Mutating a nanobody against prephenate dehydratase

The starting design is a 125-residue nanobody (VHH) modelled on prephenate dehydratase from Actinomycetes. Every structure and binding effect described here is computed, and none is measured.

Target sequence, possibly one domain of the enzyme: MPASPVTYTFLGPKGTFTEAALMQVPGAADAVRIPSSNVNTALDKVRDGSADAAMVPIENSVEGGVTATLDAIASGQELRIIREALVPISFVLVARPGVRISDIRRVSTHGHAWAQCRLWVEANMPDAEYVPGSSTAAAAMGLLDEEGVHYEAAICAPIVASEQPGLNVLAENIGDNPGAVTRFVLVSRPGVLPDRTGADKTTVVVPLPEDRPGA

Starting binder sequence: QVQLQESGGGLVQAGGSLRLSCAASGGIFGLATMGWFRQAPGKEREFVAASEWYDGLTYYADSVRGRFTISRDNAKNTVYLEMNSLKPEDTAVYYCAAQVSWETDYSEAENYDFWGQGTQVTVSS

Co-folded model of the target and the binder:
């Protein structure tokens, strides 16, 4: 047998774009994958050795989100970004078997996903009521709840459907911005995992933002 | 460094109103879900309300729906909690929090990356 299996953590729960980003890492599908509730907890697991690496989101279109994640990585014990993953932001409409789009009166999802699918919903389910969900994954998993839920369909990331055979995909690619992507980084302690970025001169040449006080 | 500072707590009689404020600094406000949580003595911290940065969406715990209103002022990087029709069971330390990723459950305290120090609200009968 080769070396001990790698343990990854990722900003979870299961069924998120962060999990989809982690699944791009070679061997991750067969590795131990532990969800973490927030970025700081994920990085703490890497620092204390309970995980070998963490997949965490990084947004580069607005400094606020990027700055906070980078600050968390830079604080405390040394960590390194060893890989970047780009995940297309796409949404699927899911329901239990036997439910048709024409049967749907209420749809649950996170407000961000609902807002990003507005055009599709107006065109295909104009009378559907929005049932606010605390996350896209929770809304989708609620459809499988034995106690039942007060909605017939959910909007979520495609990974939820691929991992949950009790959910049927009624529509794919329903997001209003088909070119949307989110950037994630895989972070580890120095020397624990191979650093794929060490020889990339293009990465070294790209100017970092300069002259930004407080960034 | 992200910092959250609550203000506006105090003592109020049942039926009264208070407005809490949470000023955010360090570049988090424009991309974060901003949440209010509360913790009564001997109880776990519980969700009260949250405000999304995207599309103005707001969420409320059932125990406060219709009585509390969360709002935000993006120009001041501040989120507010207007508390009306206050009850003794609303007595708690109220915490402001910020969540980096919208993908995590906004109703779970463990999913928030940054926290204020809290402000005491006491509702007398």
């Amino acid at each position: 047998m080769p070396a001990s299996p790698v343990t990854y953590t990722f900003l979870g729960p299961k069924g998120t774009f962060t999990e989809a980003a982690l699944m791009q890492v070679p061997g991750a599908a067969d590795a131990v994958r532990i969800p973490s509730s927030n970025v700081n907890t994920a990085l703490d697991k890497v620092r204390d050795g309970s995980a070998d690496a963490a997949m965490v989101p990084i947004e580069n279109s607005v400094e606020g989100g990027v700055t906070a994640t980078l600050d968390a990585i830079a604080s405390g014990q040394e960590l390194r970004i060893i890989r970047e993953a780009l995940v297309p932001i796409s949404f699927v409409l899911v329901a239990r078997p036997g439910v048709r789009i024409s049967d749907i009166r209420r749809v649950s999802t996170h407000g961000h996903a609902w807002a990003q699918c507005r055009l599709w919903v107006e065109a295909n389910m104009p009378d559907a009521e929005y049932v606010p969900g605390s996350s896209t994954a929770a809304a989708a998993m609620g459809l499988l709840d034995e106690e039942g839920v007060h909605y017939e369909a959910a909007i979520c990331a495609p990974i939820v459907a691929s991992e949950q055979p009790g959910l049927n995909v009624l529509a794919e690619n329903i997001g209003d911005n088909p070119g949307a992507v989110t950037r994630f980084v895989l972070v580890s302690r120095p020397g624990v995992l191979p650093d794929r970025t060490g020889a990339d001169k293009t990465t070294v040449v790209v100017p970092l933002p300069e002259d930004r006080p407080g960034a | 460094q992200v910092q959250l500072q609550e203000s506006g707590g105090g003592l109020v009689q049942a039926g009264g109103s208070l407005r809490l404020s949470c000023a955010a600094s360090g570049g988090i406000f424009g991309l974060a879900t901003m949440g209010w949580f509360r913790q009564a003595p001997g109880k776990e911290r519980e969700f009260v309300a949250a405000s999304e940065w995207y599309d103005g969406l707001t969420y409320y715990a059932d125990s406060v729906r219709g009585r509390f209103t969360i709002s935000r002022d993006n120009a001041k990087n501040t989120v507010y909690l207007e508390m009306n029709s206050l009850k003794p069971e609303d007595t708690a330390v109220y915490y402001c929090a910020a969540q980096v990723s919208w993908e995590t459950d906004y109703s779970e305290a463990e999913n928030y990356d940054f926290w204020g120090q809290g402000t005491q609200v006491t509702v007398s009968s």

Numbering runs sequentially along each chain and follows no antibody scheme. Target residues are marked as such, and all others are the binder's.

CDR3 supplies most of the interface. W102 lies against target F17, F91, H110 and H112, while E103 hydrogen-bonds to target F17 and T18. D105 and Y106 meet target S134, and E110, N111 and D113 follow the target stretch from S37 to N40. CDR2 gathers around target G111, H112 and A115, with D55 forming a salt bridge to target R118. This design is the first incumbent, the best so far, on which each variant is built.

1. The complex with the binder bearing W53R, Y106Q, N111T and Y112S is predicted to be far looser than with the incumbent. Beforehand, W53 rests on target H112, Y106 on target S134 and N111 on target S37, while Y112 grazes target N38. The variant cannot be placed reliably. Losing three aromatic side chains may cost packing, but no single mutation can be blamed.

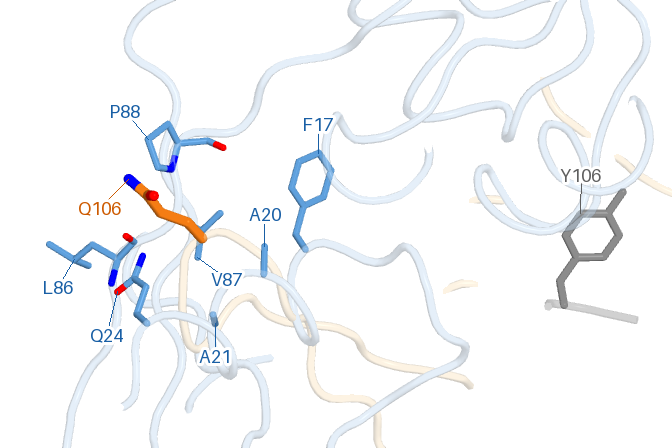
Y106Q, overlaid on the incumbent's pose near target F17, A20, Q24 and L86, with the old side chain gray, the new one orange and target residues blue. The close-ups each come from a single predicted structure, whose polar contacts are dashed; the text follows the consensus of the predictions, so the two can differ.

2. The modelled grip of the Y106T variant on the target loosens sharply. Tyrosine lies against target S134, and with threonine no dependable binding arrangement emerges. In these surroundings, the short side chain probably cannot replace the ring's reach.

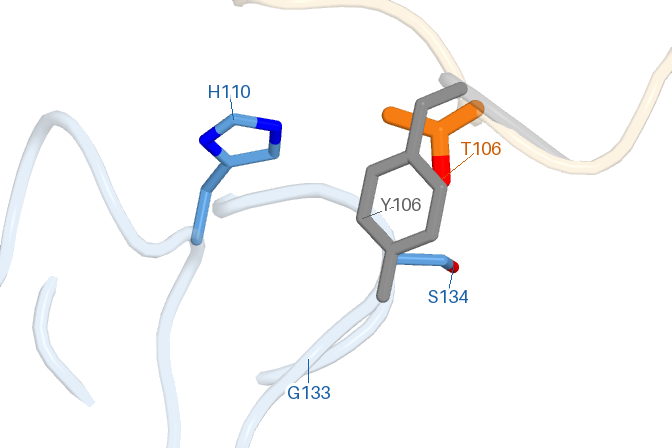
Y106T beside target H110, G133 and S134.

3. With Y59M, D105Y, S107D and D113N, the binder is predicted to hold the target much less firmly. In the incumbent, Y59 hydrogen-bonds to the backbone of target G111, D105 to target S134 and D113 to the backbone of target V39. S107 only brushes target S134. The new contacts are uncertain, though disturbing several polar anchors at once is a plausible cause.

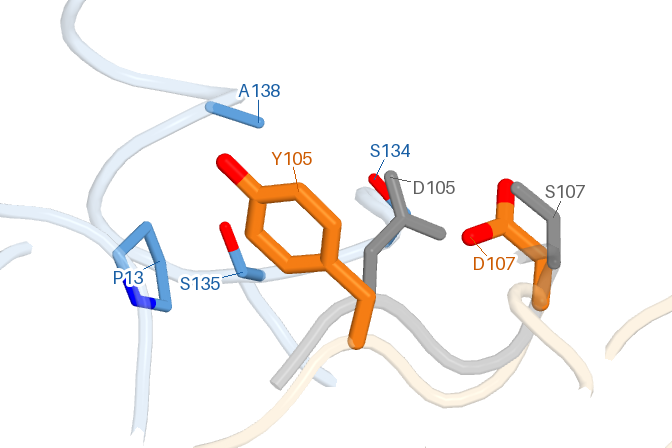
D105Y and S107D with target P13, S134, S135 and A138.

4. If you make W53S, D55Q, E103G and E110Y, computed binding goes down steeply. No trustworthy docking remains. The mutations remove the ring on target H112 and the charge paired with target R118, and replace the side chain on target S37. Glycine also deletes the E103 carboxylate, which seems well suited to the backbone amides of target F17 and T18 at the start of a helix. These effects cannot be separated.

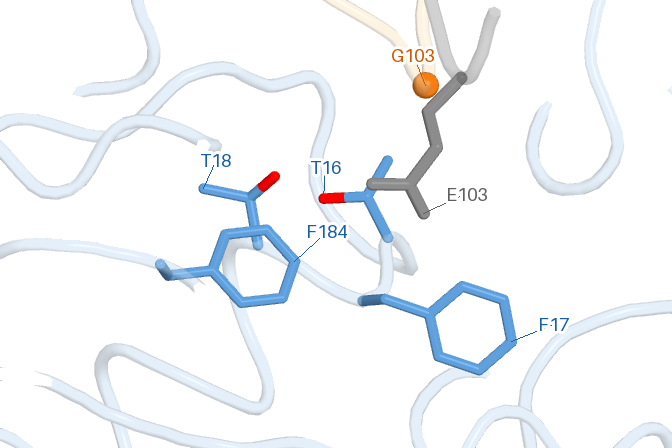
E103G, overlaid on the incumbent's pose, with target T16, F17, T18 and F184.

5. The N111Y variant's predicted engagement with the target remains steady. Asparagine and tyrosine both lean on target S37, so the larger ring appears to add little. The incumbent keeps N111.

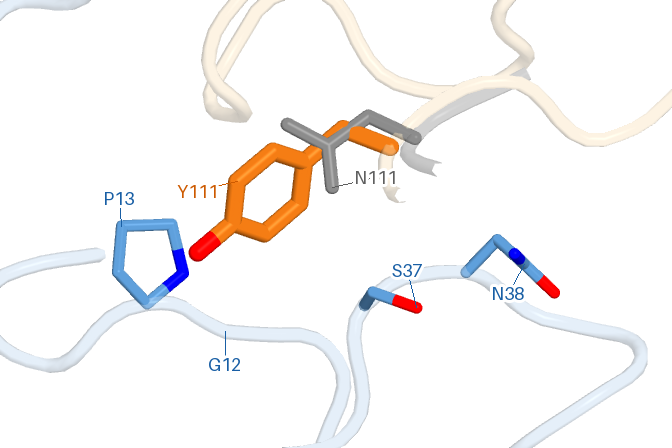
N111Y near target G12, P13, S37 and N38.

6. For this binder, combining I28L, L31K, D55L and W102S is expected to hinder binding severely. I28 and L31, in CDR1, only skim the target. D55 supplies the salt bridge, however, and W102 spreads across aromatic target residues that serine could hardly span. Losing that ring is a reasonable suspect, but it is not tested alone and the variant's placement is unresolved.

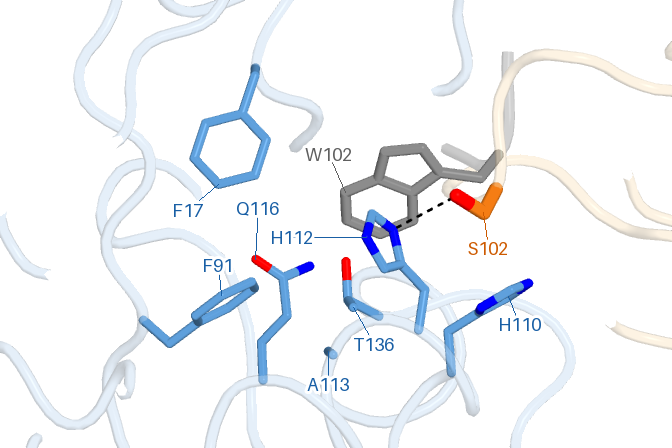
W102S among target F17, F91, H110 and H112.

7. The complex with the binder bearing L31T, T104L, D105S and Y106T is predicted to be about as tight as with the incumbent. T31 settles against target G64, and position 104 trades packing on target L11 for a backbone hydrogen bond to target H110. S105 holds target S134 backbone to backbone, while T106 just grazes target H110. Since Y106T alone is so costly in the model, its companions apparently compensate, perhaps through these backbone bonds. None is carried forward.

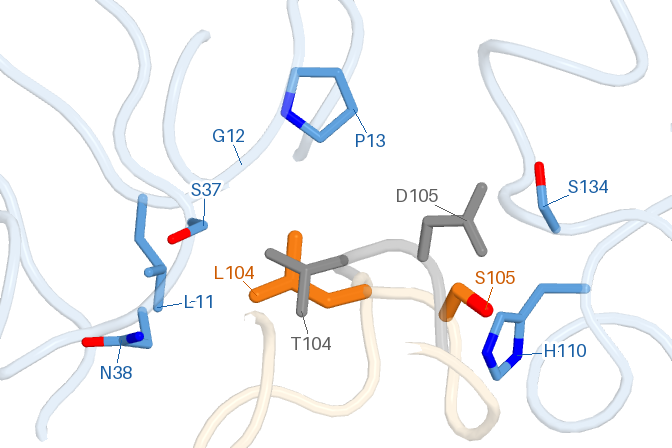
T104L and D105S with target L11, S37, H110 and S134.

8. The modelled grip of the E52D variant tightens. This CDR2 side chain keeps its charge but shortens by one carbon, and its hydrogen bonds to target H110 and H112 give way to faint contact. Elsewhere, D113 gains a bond to the backbone of target N40, and Y59 leaves target P132. The contacts do not clearly explain the gain. This variant becomes the incumbent.

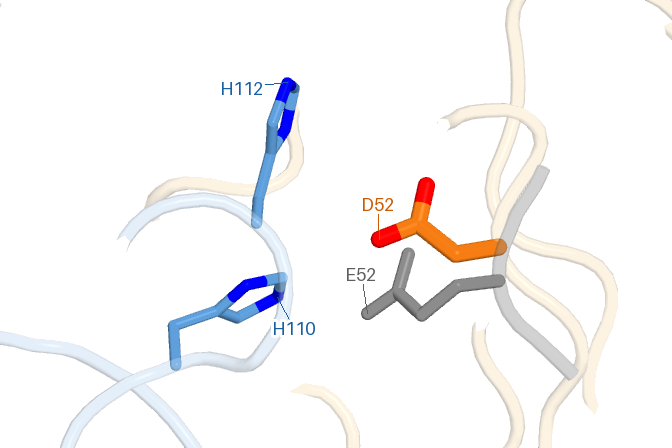
E52D beside target H110 and H112.

9. With D55V, the binder is predicted to hold the target less firmly. In the current incumbent D55 only brushes target A115, and valine does the same, so the contacts leave the loss unexplained. The incumbent stands.

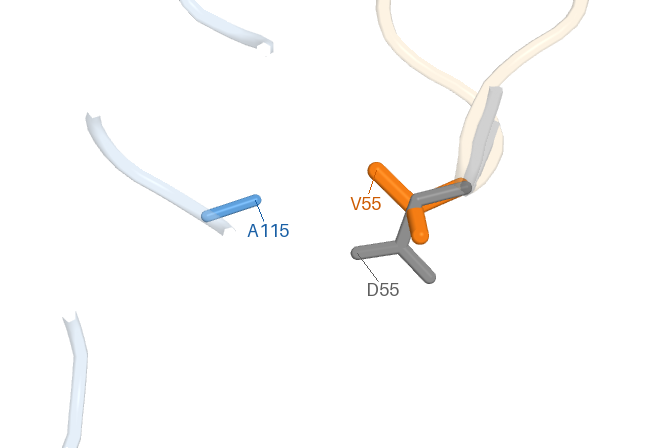
D55V beside target A115.

10. If you make F29S, D55V, T104A and E110D, computed binding goes up. In CDR1, F29 has no stable partner, whereas S29 hydrogen-bonds to the backbone of target G65 and T67. V55 now rests on target H112 and A115, as W53 leaves target H112 and Y54 shifts to target E63. The smaller A104 gives up packing on target L11, and D110 keeps the backbone bonds to target S37 and N38. Credit cannot be assigned, and D55V either depends on context or is outweighed. All four mutations enter the incumbent.

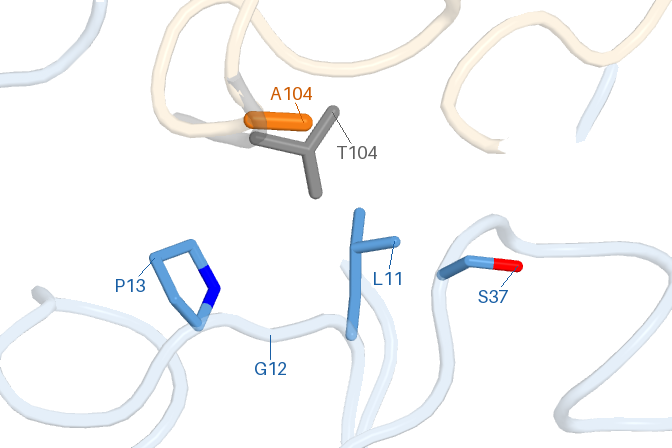
T104A with target L11, G12, P13 and S37.

11. With S29K, S101E, A104M and D113I, predicted engagement with the target fades markedly. K29 loses the serine's hydrogen bonds, and I113 still touches target N38 but no longer bonds to target V39 or N40. E101 sets a charge against hydrophobic target L11, and E103 loses its bonds to target T18. M104 adds packing on target L11, G12, P13 and S37, apparently too little to offset the polar losses. The variant is dropped.

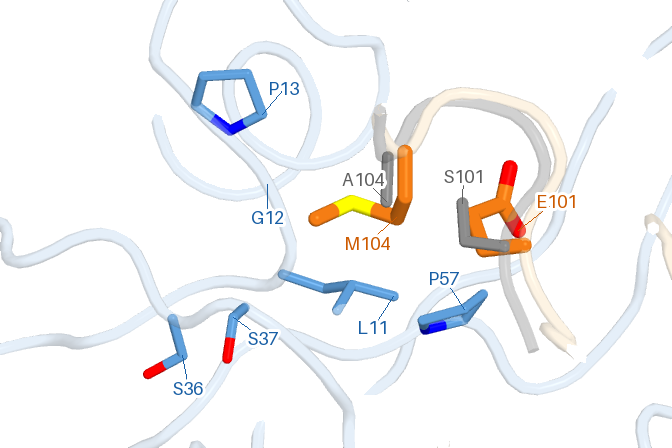
A104M and S101E among target L11, G12, P13, S37 and P57.

12. For this binder, W53L is predicted to be binding-neutral. Neither side chain keeps a lasting contact with the target, which suggests that the ring is dispensable by now. E103 loses a hydrogen bond to target T18 without evident cost. W53 stays.

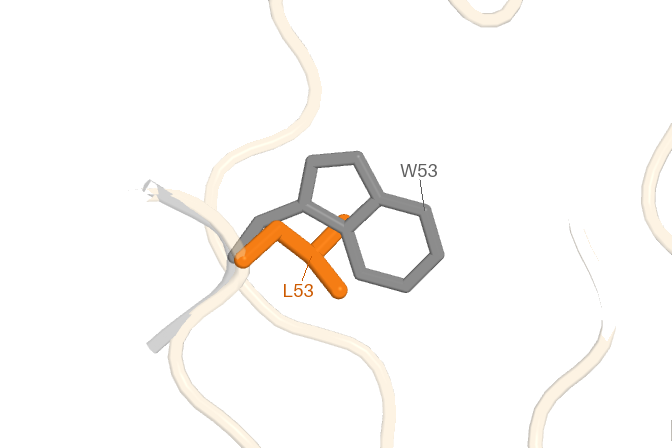
W53L, with no target residue near enough to draw.

13. The complex with the binder bearing Y54K, L57I, V100L and W102Y is predicted to be tighter than with the incumbent. Position 54 moves from target E63 to target H112, and I57 stays on target G111. The longer L100 retains target V39 and also reaches target A68. Y102 keeps the contacts with target H110 and H112 but relinquishes target F17, F91 and T136. Elsewhere, Q1 gains a bond to target D71 and N111 to target S37, while S101 and F114 lose packing. Better hydrophobic fit at position 100 may contribute, though no mutation is isolated. All four are carried forward.

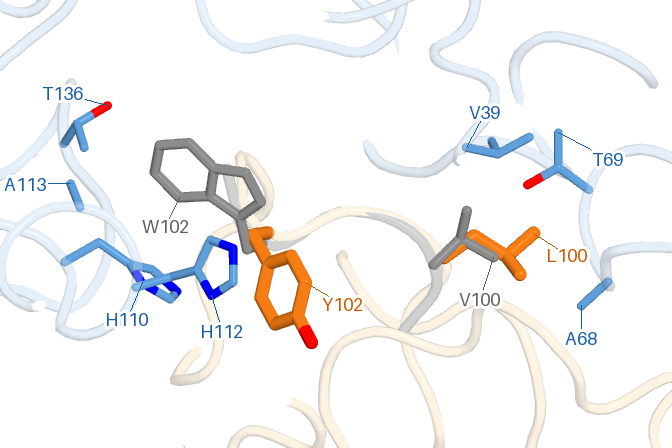
W102Y and V100L with target V39, A68, H110 and H112.

14. The modelled grip of the D113T variant loosens. Aspartate bonds to the backbone of both target V39 and N40, and threonine keeps only the first of those bonds, although its own backbone still engages target N40. Y102, Y106 and Y112 also lose contacts, despite new packing near target A68. A carboxylate probably suits the amides at this helix start better than a hydroxyl does. D113 is retained.

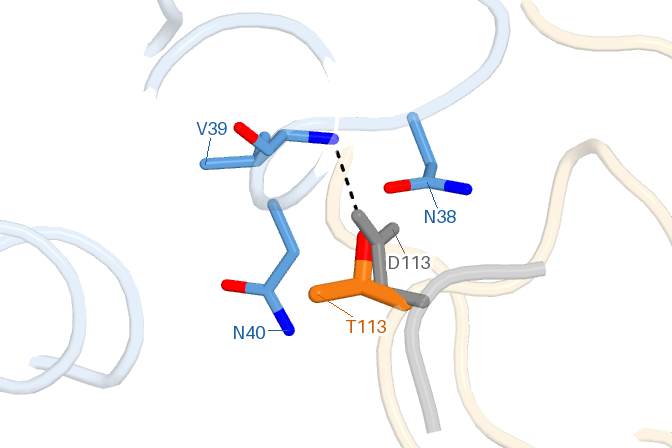
D113T against target N38, V39 and N40.

15. With D113E, the binder is predicted to hold the target just as firmly. Glutamate lies along target N38, V39 and N40, and Y59 regains target P132. Like threonine, glutamate bonds to the backbone of target V39 but not that of target N40, which suggests that charge matters more than that particular bond. The incumbent is unchanged.

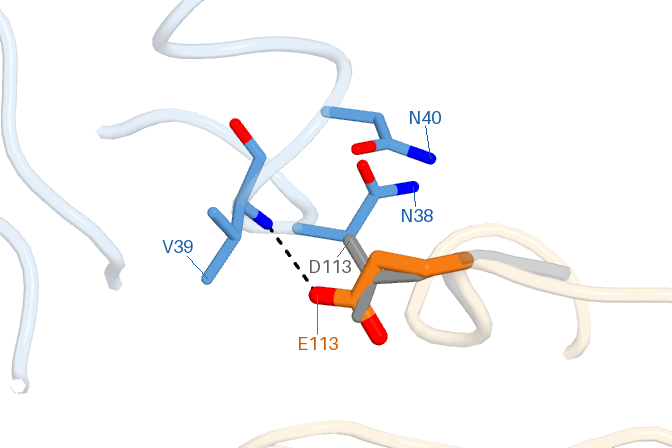
D113E against target N38, V39 and N40.

The best design overall is variant 13, carrying F29S, E52D, Y54K, D55V, L57I, V100L, W102Y, T104A and E110D. It is predicted to bind far better than the starting design, and its interface is modelled with confidence.

Final binder sequence: QVQLQESGGGLVQAGGSLRLSCAASGGISGLATMGWFRQAPGKEREFVAASDWKVGITYYADSVRGRFTISRDNAKNTVYLEMNSLKPEDTAVYYCAAQLSYEADYSEADNYDFWGQGTQVTVSS

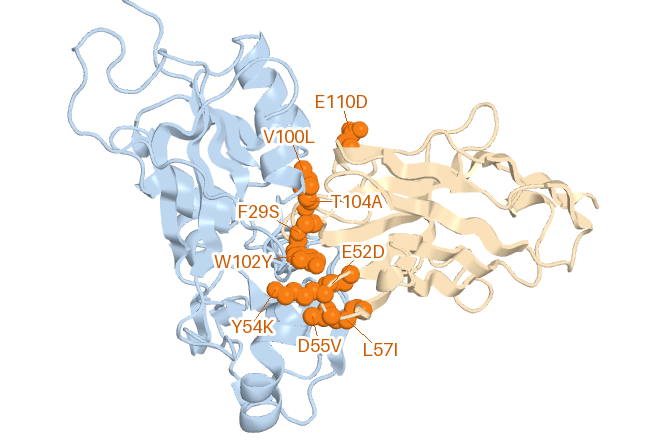
The whole final complex, with the target pale blue, the binder pale orange and side chains that differ from the start as orange spheres.

The predictions favor an interface led by CDR3, with acidic side chains at two target helix starts: E103 at target F17 and T18, and aspartate or glutamate at position 113 against target V39 and N40. They also favor an aliphatic residue at 100 between target V39 and A68, an aromatic ring at 102 on target H110 and H112, and D105 and Y106 along target S134. Support comes from a small polar residue at 29, aspartate at 52, and CDR2 packing on target G111, H112 and A115. Of these preferences, only those at 52, 106 and 113 rest on single mutations.

Positions 53 and 111 tolerate the single changes tried. The predictions argue against removing the charge at 113, making Y106T or D55V alone, and stripping several aromatic or hydrogen-bonding anchors at once.